Scientist: The target is a DUF4873 domain-containing protein from Nocardia: MRRHGRPKPHHFDITVAADRHPDHDYTGPAVLDLPGAEYSVLATLTGHLDPIDGRYHWYGRLDPTETTTLPEPTRASAFLVLPGREPAAAHLTERDPWGNLRVTGIGTPPFALEA

The starting nanobody, numbered sequentially, is: QVKLEESGGGLVQAGGSLRLSCAASERNPDTSYEAWFRQAPGAEREFVAVIIRDSGRTYYADSVKGRFTISRDNAKVTVYLQMNNLKREDTAVYFCAVALASDDFRDASDYDYWGQGTQVTVSS

All structures and binding effects here are model predictions, and experiments might disagree.

Would Y33W+D54K+D104T leave predicted binding unaffected? The binder's Tyr33 grazes target Phe79 and Ala89, while its Asp54 and Asp104 hydrogen-bond to target Ser77 and Thr108, respectively.

Colleague: No, predicted binding drops sharply, with no reliable pose. Losing the aspartates' hydrogen bonds may be responsible, though the changes can't be separated.

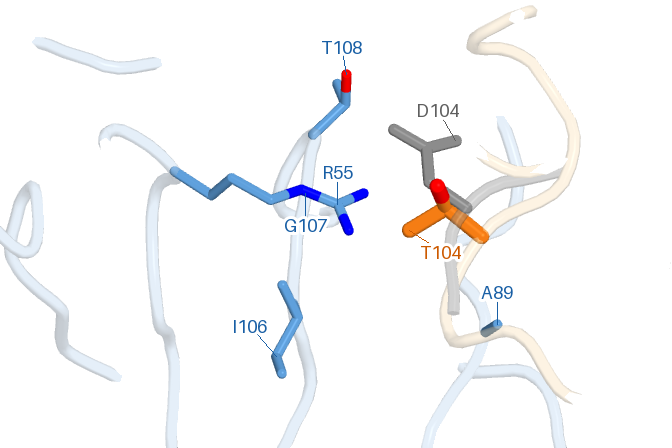
D104T overlaid on the parent's pose near target Gly107 and Thr108, with old side chains gray, new ones orange and target residues blue. Dashes in these pictures mark polar contacts in a single prediction; the text counts only contacts that most of the models share.

Scientist: Might Y33W+D110E be expected to bind more poorly? Binder Asp110 forms a salt bridge with target Arg55.

Colleague: Yes, poorer binding is expected, and the pose is uncertain. Glutamate keeps the charge, so its extra length may matter, or the tryptophan may.

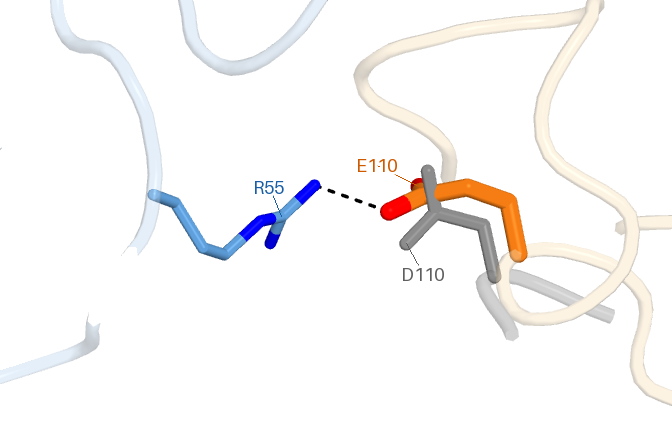
D110E beside target Arg55.

Scientist: Is I52T+Y59S predicted to bind more tightly than the parent sequence? Both old residues rest on target Phe79, and Tyr59 also on Pro87.

Colleague: No, much less tightly in the model, which can't place it confidently. Small polar side chains probably cover that hydrophobic patch poorly.

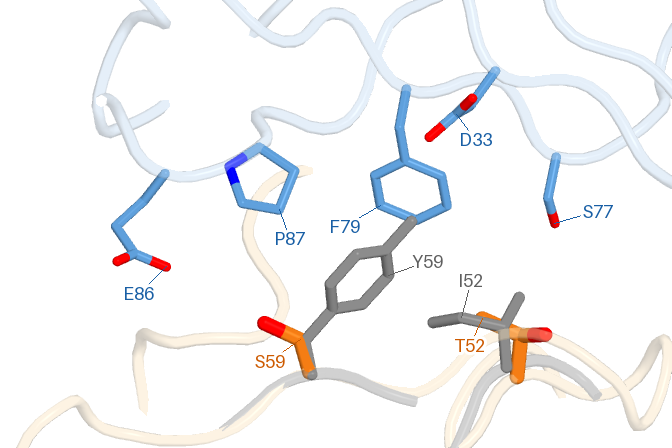
I52T+Y59S overlaid on the parent's pose near target Phe79 and Pro87.

Scientist: What is the impact of Y59F+D103T+F105P? Binder Tyr59 and Phe105 lean on target Phe79, and Asp103 on target Ile106.

Colleague: Predicted binding strength falls steeply, and no clear pose emerges. Proline removes an aromatic ring and constrains CDR3, making it a plausible suspect.

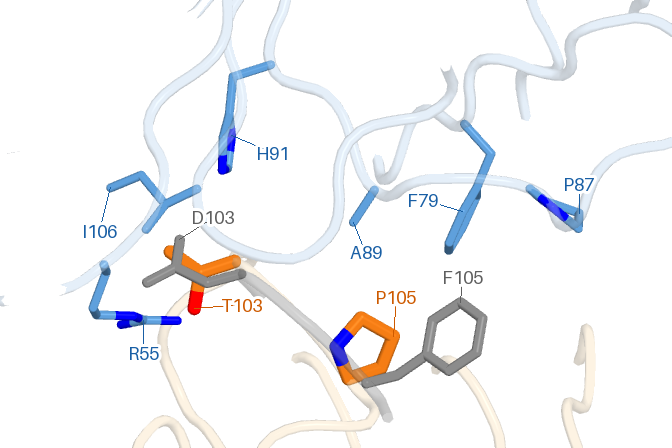
D103T+F105P near target Phe79 and Ile106.

Scientist: Would D54E+A99G+A108P leave computed binding unchanged? Binder Asp54 bonds to target Ser77; neither alanine makes lasting contact.

Colleague: No, computed binding drops greatly, without a trustworthy pose. Glycine and proline could reshape CDR3, while glutamate may overreach the serine.

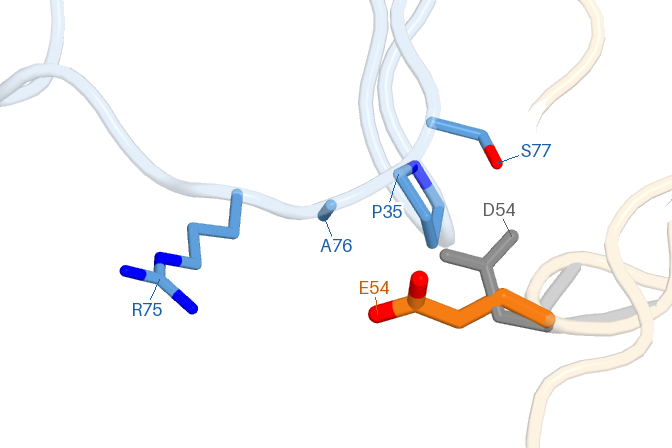
D54E overlaid on the parent's pose near target Ala76 and Ser77.

Scientist: Might S32V+D54E+A99G be expected to bind more poorly? Binder Ser32, like Ala99, has no stable contact.

Colleague: Yes, weaker binding is predicted. Val32 brushes target Ser77, and Gly99 stays out of contact. Glu54 lies against target Pro35 and Ala76, keeping the bond to Ser77's backbone but losing the one to its side chain. That loss may contribute, as may binder Asp103 leaving target Ile106.

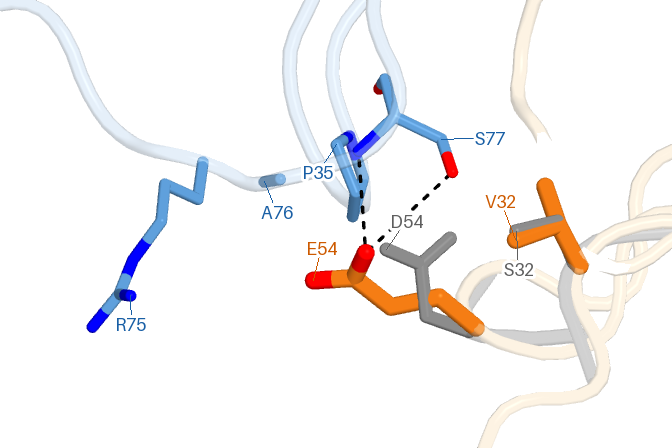
S32V+D54E near target Pro35, Ala76 and Ser77.

Scientist: Is I52L+Y59P predicted to bind more tightly? Both positions cover target Phe79.

Colleague: No, predicted binding is far weaker, with an unresolved pose. Proline may distort the strand flanking CDR2, and leucine branches differently from isoleucine.

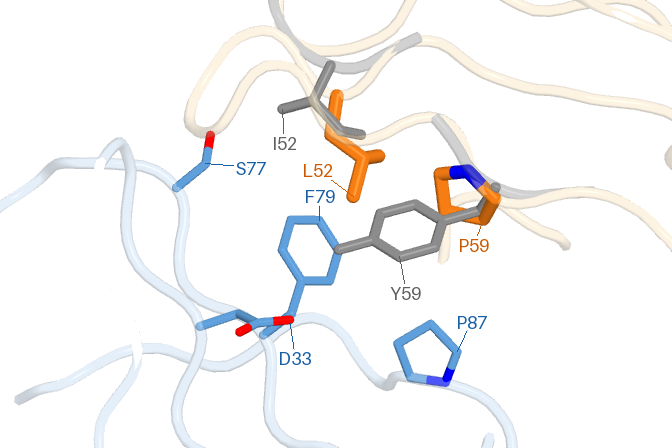
I52L+Y59P overlaid on the parent's pose near target Phe79 and Pro87.

Scientist: How does S55I+S102I affect modelled binding? Binder Ser55 sits against target Pro35, and Ser102 skims target Ala89 and His91.

Colleague: Predicted strength decreases greatly, with no dependable pose. These sites may lack room for bulky, branched side chains.

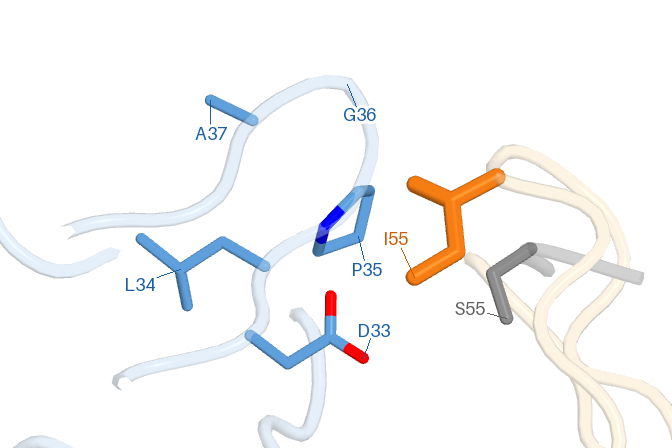
S55I near target Leu34, Pro35 and Gly36.

Scientist: Would S55I+R57L leave predicted binding unaffected? Besides Ser55's contact with Pro35, binder Arg57 touches target Asp33 and hydrogen-bonds to Leu34's backbone.

Colleague: No, modelled binding drops sharply and the placement is unclear. Leucine offers neither a hydrogen-bonding side chain nor a charge to complement Asp33, though S55I could also be responsible.

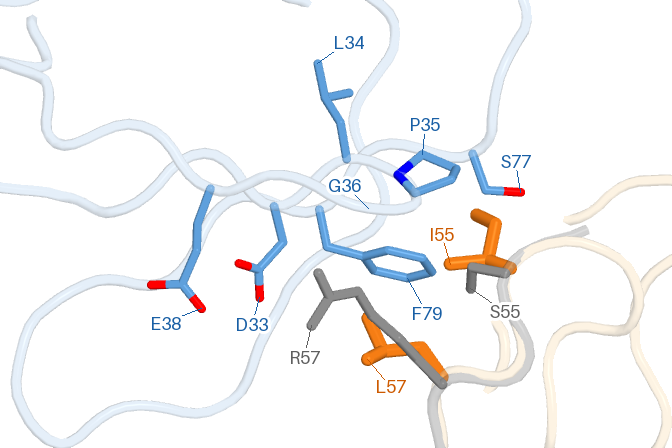
S55I+R57L overlaid on the parent's pose near target Asp33, Leu34 and Pro35.

Scientist: Might Y59V+D104N be expected to bind more poorly? Binder Tyr59 covers target Phe79 and Pro87; Asp104 rests on target Gly107 and bonds to Thr108's backbone and side chain.

Colleague: Yes, much poorer binding is expected, with no firm pose. Valine has little reach, and asparagine trades an acceptor oxygen for a donor group, which may not suit Thr108.

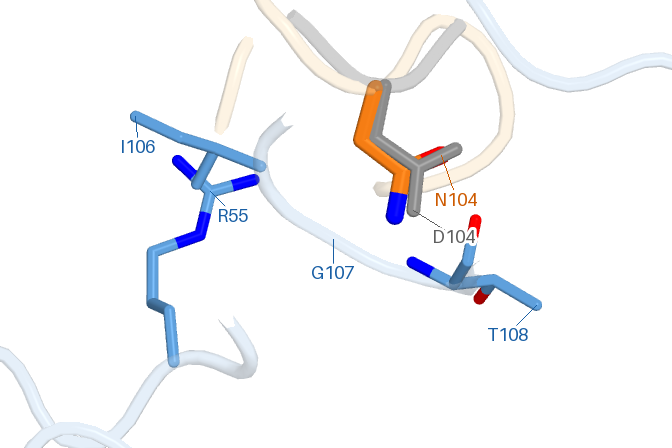
D104N overlaid on the parent's pose near target Gly107 and Thr108.

Scientist: Is S102L+D104Y predicted to bind more tightly? Binder Ser102 lightly touches target Ala89 and His91, while Asp104 holds Thr108.

Colleague: No, far less tightly by prediction, and without a convincing pose. Both replacements add bulk, and tyrosine probably can't reproduce aspartate's short-range hydrogen bonds.

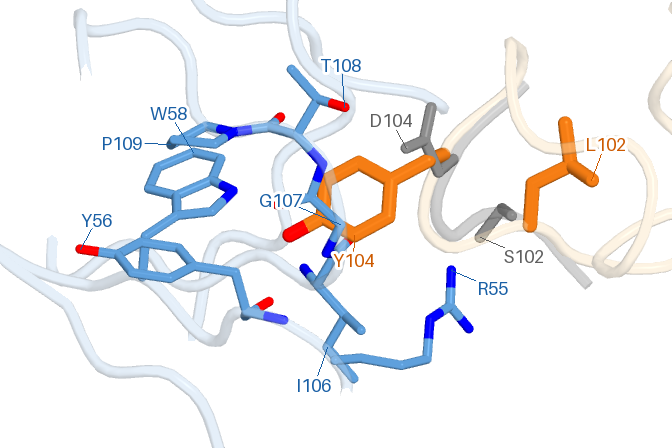
S102L+D104Y overlaid on the parent's pose near target Ile106, Gly107 and Thr108.

Scientist: What does R57K+Y59E+D103Q do? The old residues meet target Asp33 and Leu34, Phe79 and Pro87, and Ile106, respectively.

Colleague: Computed binding strength falls a long way, leaving the pose in doubt. Glutamate would put negative charge on a hydrophobic patch near target Glu86, one possible cause.

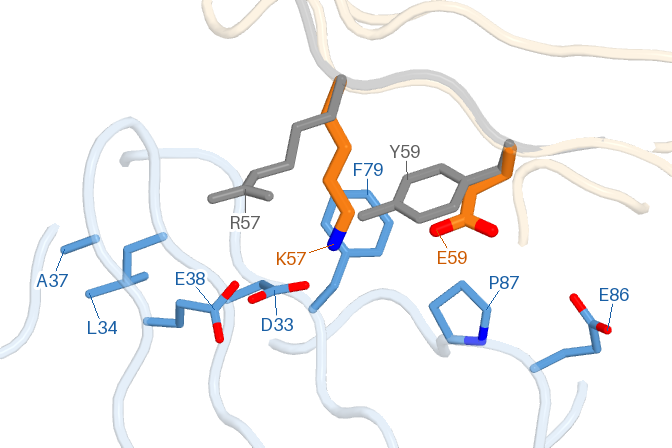
R57K+Y59E overlaid on the parent's pose near target Asp33, Phe79 and Glu86.

Scientist: Would Y33W+Y59L+F105W leave computed binding unaffected? All three old residues touch target Phe79, Tyr33 only lightly.

Colleague: No, predicted binding rises, and this becomes the parent sequence. Trp33 settles on target Ala89 and Leu59 on Pro87. Trp105 lies against target Glu86 and hydrogen-bonds to Pro87's backbone, which phenylalanine's ring cannot do. Binder Arg106 gains contact with target Thr108, while Arg57 gives up its packing on Asp33 and its bond to Leu34. Trp105's new bond may help, but the gain belongs to the combination.

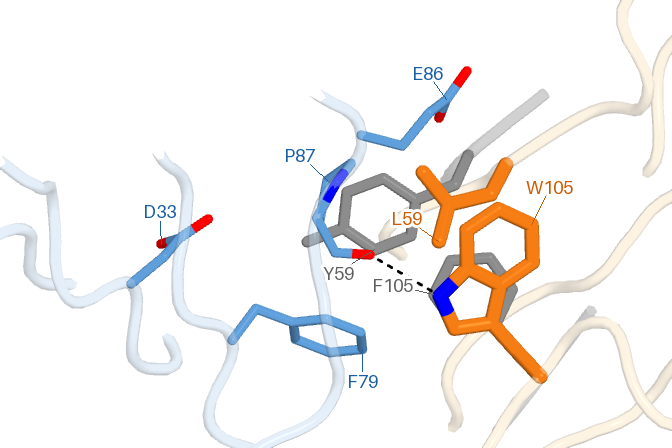
Y59L+F105W near target Phe79, Glu86 and Pro87.

Scientist: Might R57Y+D104N be expected to bind more poorly than this parent sequence? Binder Arg57 now forms a salt bridge with target Asp33 and leans on Phe79; Asp104 still holds Thr108.

Colleague: Yes, far poorer binding is predicted, and no reliable pose appears. Both changes remove a charged group from a polar contact, which likely matters.

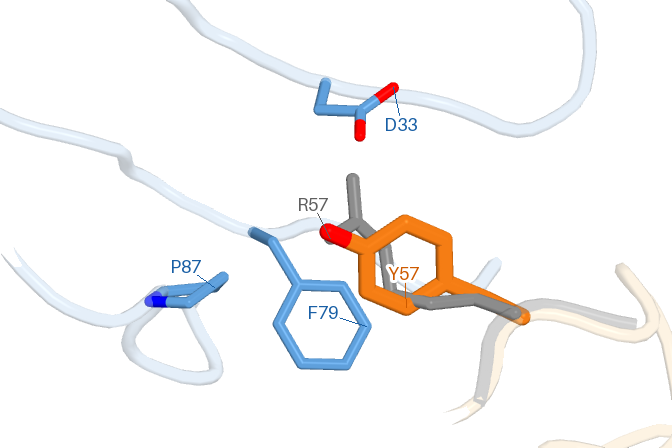
R57Y overlaid on the parent's pose near target Asp33, Phe79 and Pro87.

Scientist: Is A101S+S109R predicted to bind more tightly? Neither old residue consistently touches the target.

Colleague: Yes, more tightly in the model, so both changes carry forward. Ser101 makes no lasting contact, and Arg109 sits near target Arg55, a like charge. The contacts don't explain the gain.

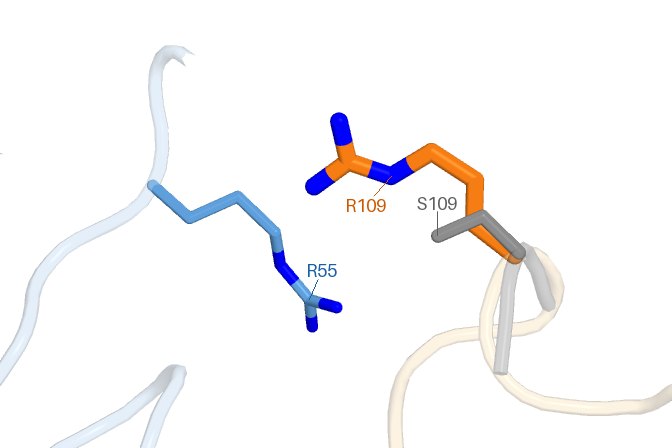
S109R beside target Arg55.

Scientist: What is the impact of D54E+W105F? Binder Asp54 bonds to target Ser77, and Trp105 engages target Glu86 and Pro87.

Colleague: Predicted strength decreases sharply. Glu54 rests on target Ala76 without bonding to Ser77, and Phe105 returns to target Phe79. Binder Leu59 also reaches Phe79, and Arg106 leaves Thr108 to bond with Pro87's backbone. Binder Arg57 loses target Pro87, and Ser102 loses its backbone bond to target His91. The missing hydrogen bonds probably outweigh the new contacts.

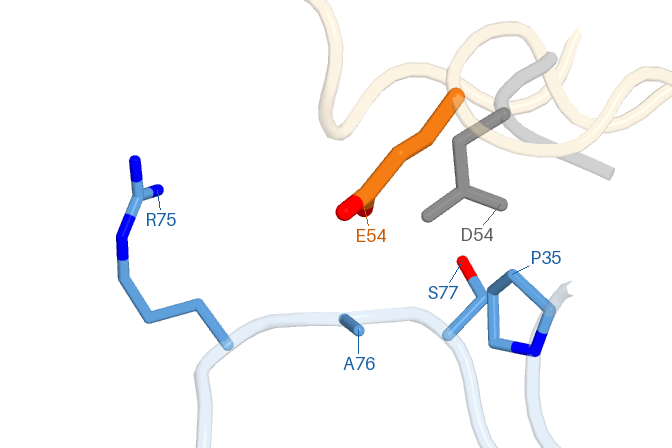
D54E near target Ala76 and Ser77.

Scientist: Would R57V+D103M leave modelled binding unchanged? Binder Arg57 pairs with target Asp33 and touches Pro87; Asp103 bonds to target His91 and rests on Ile106.

Colleague: No, computed binding drops. Val57 meets target Met1 and Arg3 instead, and Met103 keeps only Ile106. Losing the salt bridge is a plausible cause.

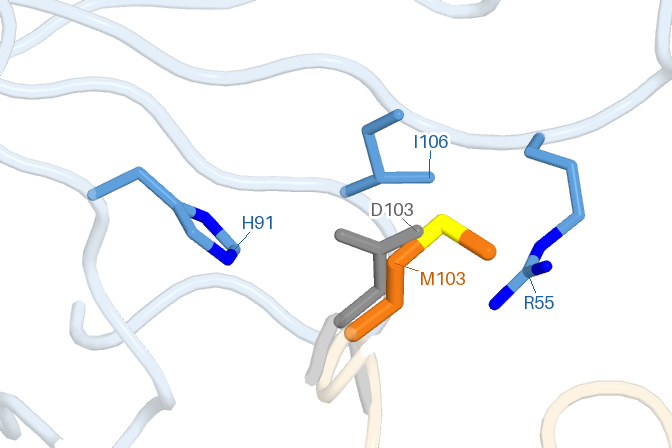
D103M near target His91 and Ile106, with the parent overlaid on the variant's pose.

Scientist: Might I52V+D103N be expected to bind more poorly? Binder Ile52 sits on target Phe79, and Asp103 meets His91 and Ile106.

Colleague: No, it is predicted to bind better, and both changes are kept. Val52 stays on Phe79, and Asn103 on Ile106. Position 103's bond to His91 disappears, so it seems dispensable, and binder Asp54 packs less against target Ser77. Removing a charge beside hydrophobic Ile106 while keeping the shape might help, but neither change is tested alone.

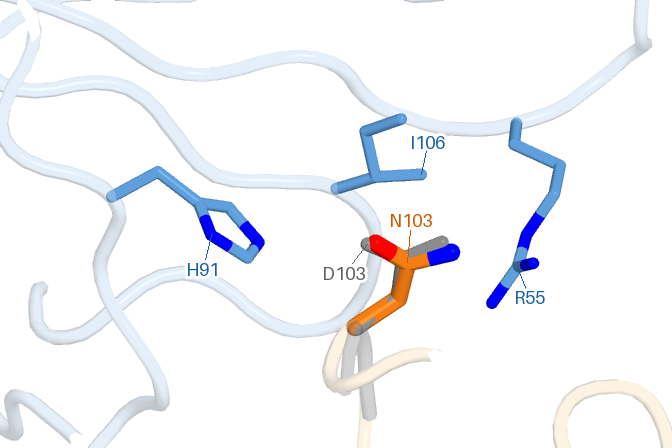
D103N near target His91 and Ile106.

Scientist: Which design is best overall?

Colleague: The one carrying Y33W+I52V+Y59L+A101S+D103N+F105W+S109R. It is predicted to bind far better than the start, with a confidently modelled interface.

Its sequence is: QVKLEESGGGLVQAGGSLRLSCAASERNPDTSWEAWFRQAPGAEREFVAVIVRDSGRTLYADSVKGRFTISRDNAKVTVYLQMNNLKREDTAVYFCAVALSSNDWRDARDYDYWGQGTQVTVSS

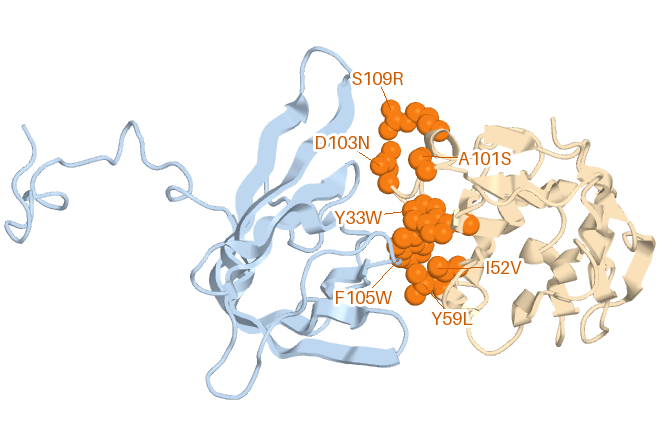
The final complex, with the target pale blue, the binder pale orange and changed side chains as orange spheres.

Scientist: What does this target want from a binder?

Colleague: The predictions favor hydrophobic cover for target Phe79, Pro87 and Ala89, supplied by binder Val52, Leu59 and Trp33, with Trp105 bonding to Pro87's backbone. Short aspartates at binder positions 54 and 104 suit target Ser77 and Thr108. Binder Arg57 pairs with target Asp33, Lys65 with Glu86, and Asp107 and Asp110 with Arg55. Small serines fit at binder positions 55 and 102, and asparagine at 103 sits against target Ile106.

They disfavor replacing Asp54, Arg57 or Asp104, even conservatively, adding bulk at 55 or 102, introducing prolines, or putting small or charged residues at 59. Every variant combines changes, so these preferences remain inferences.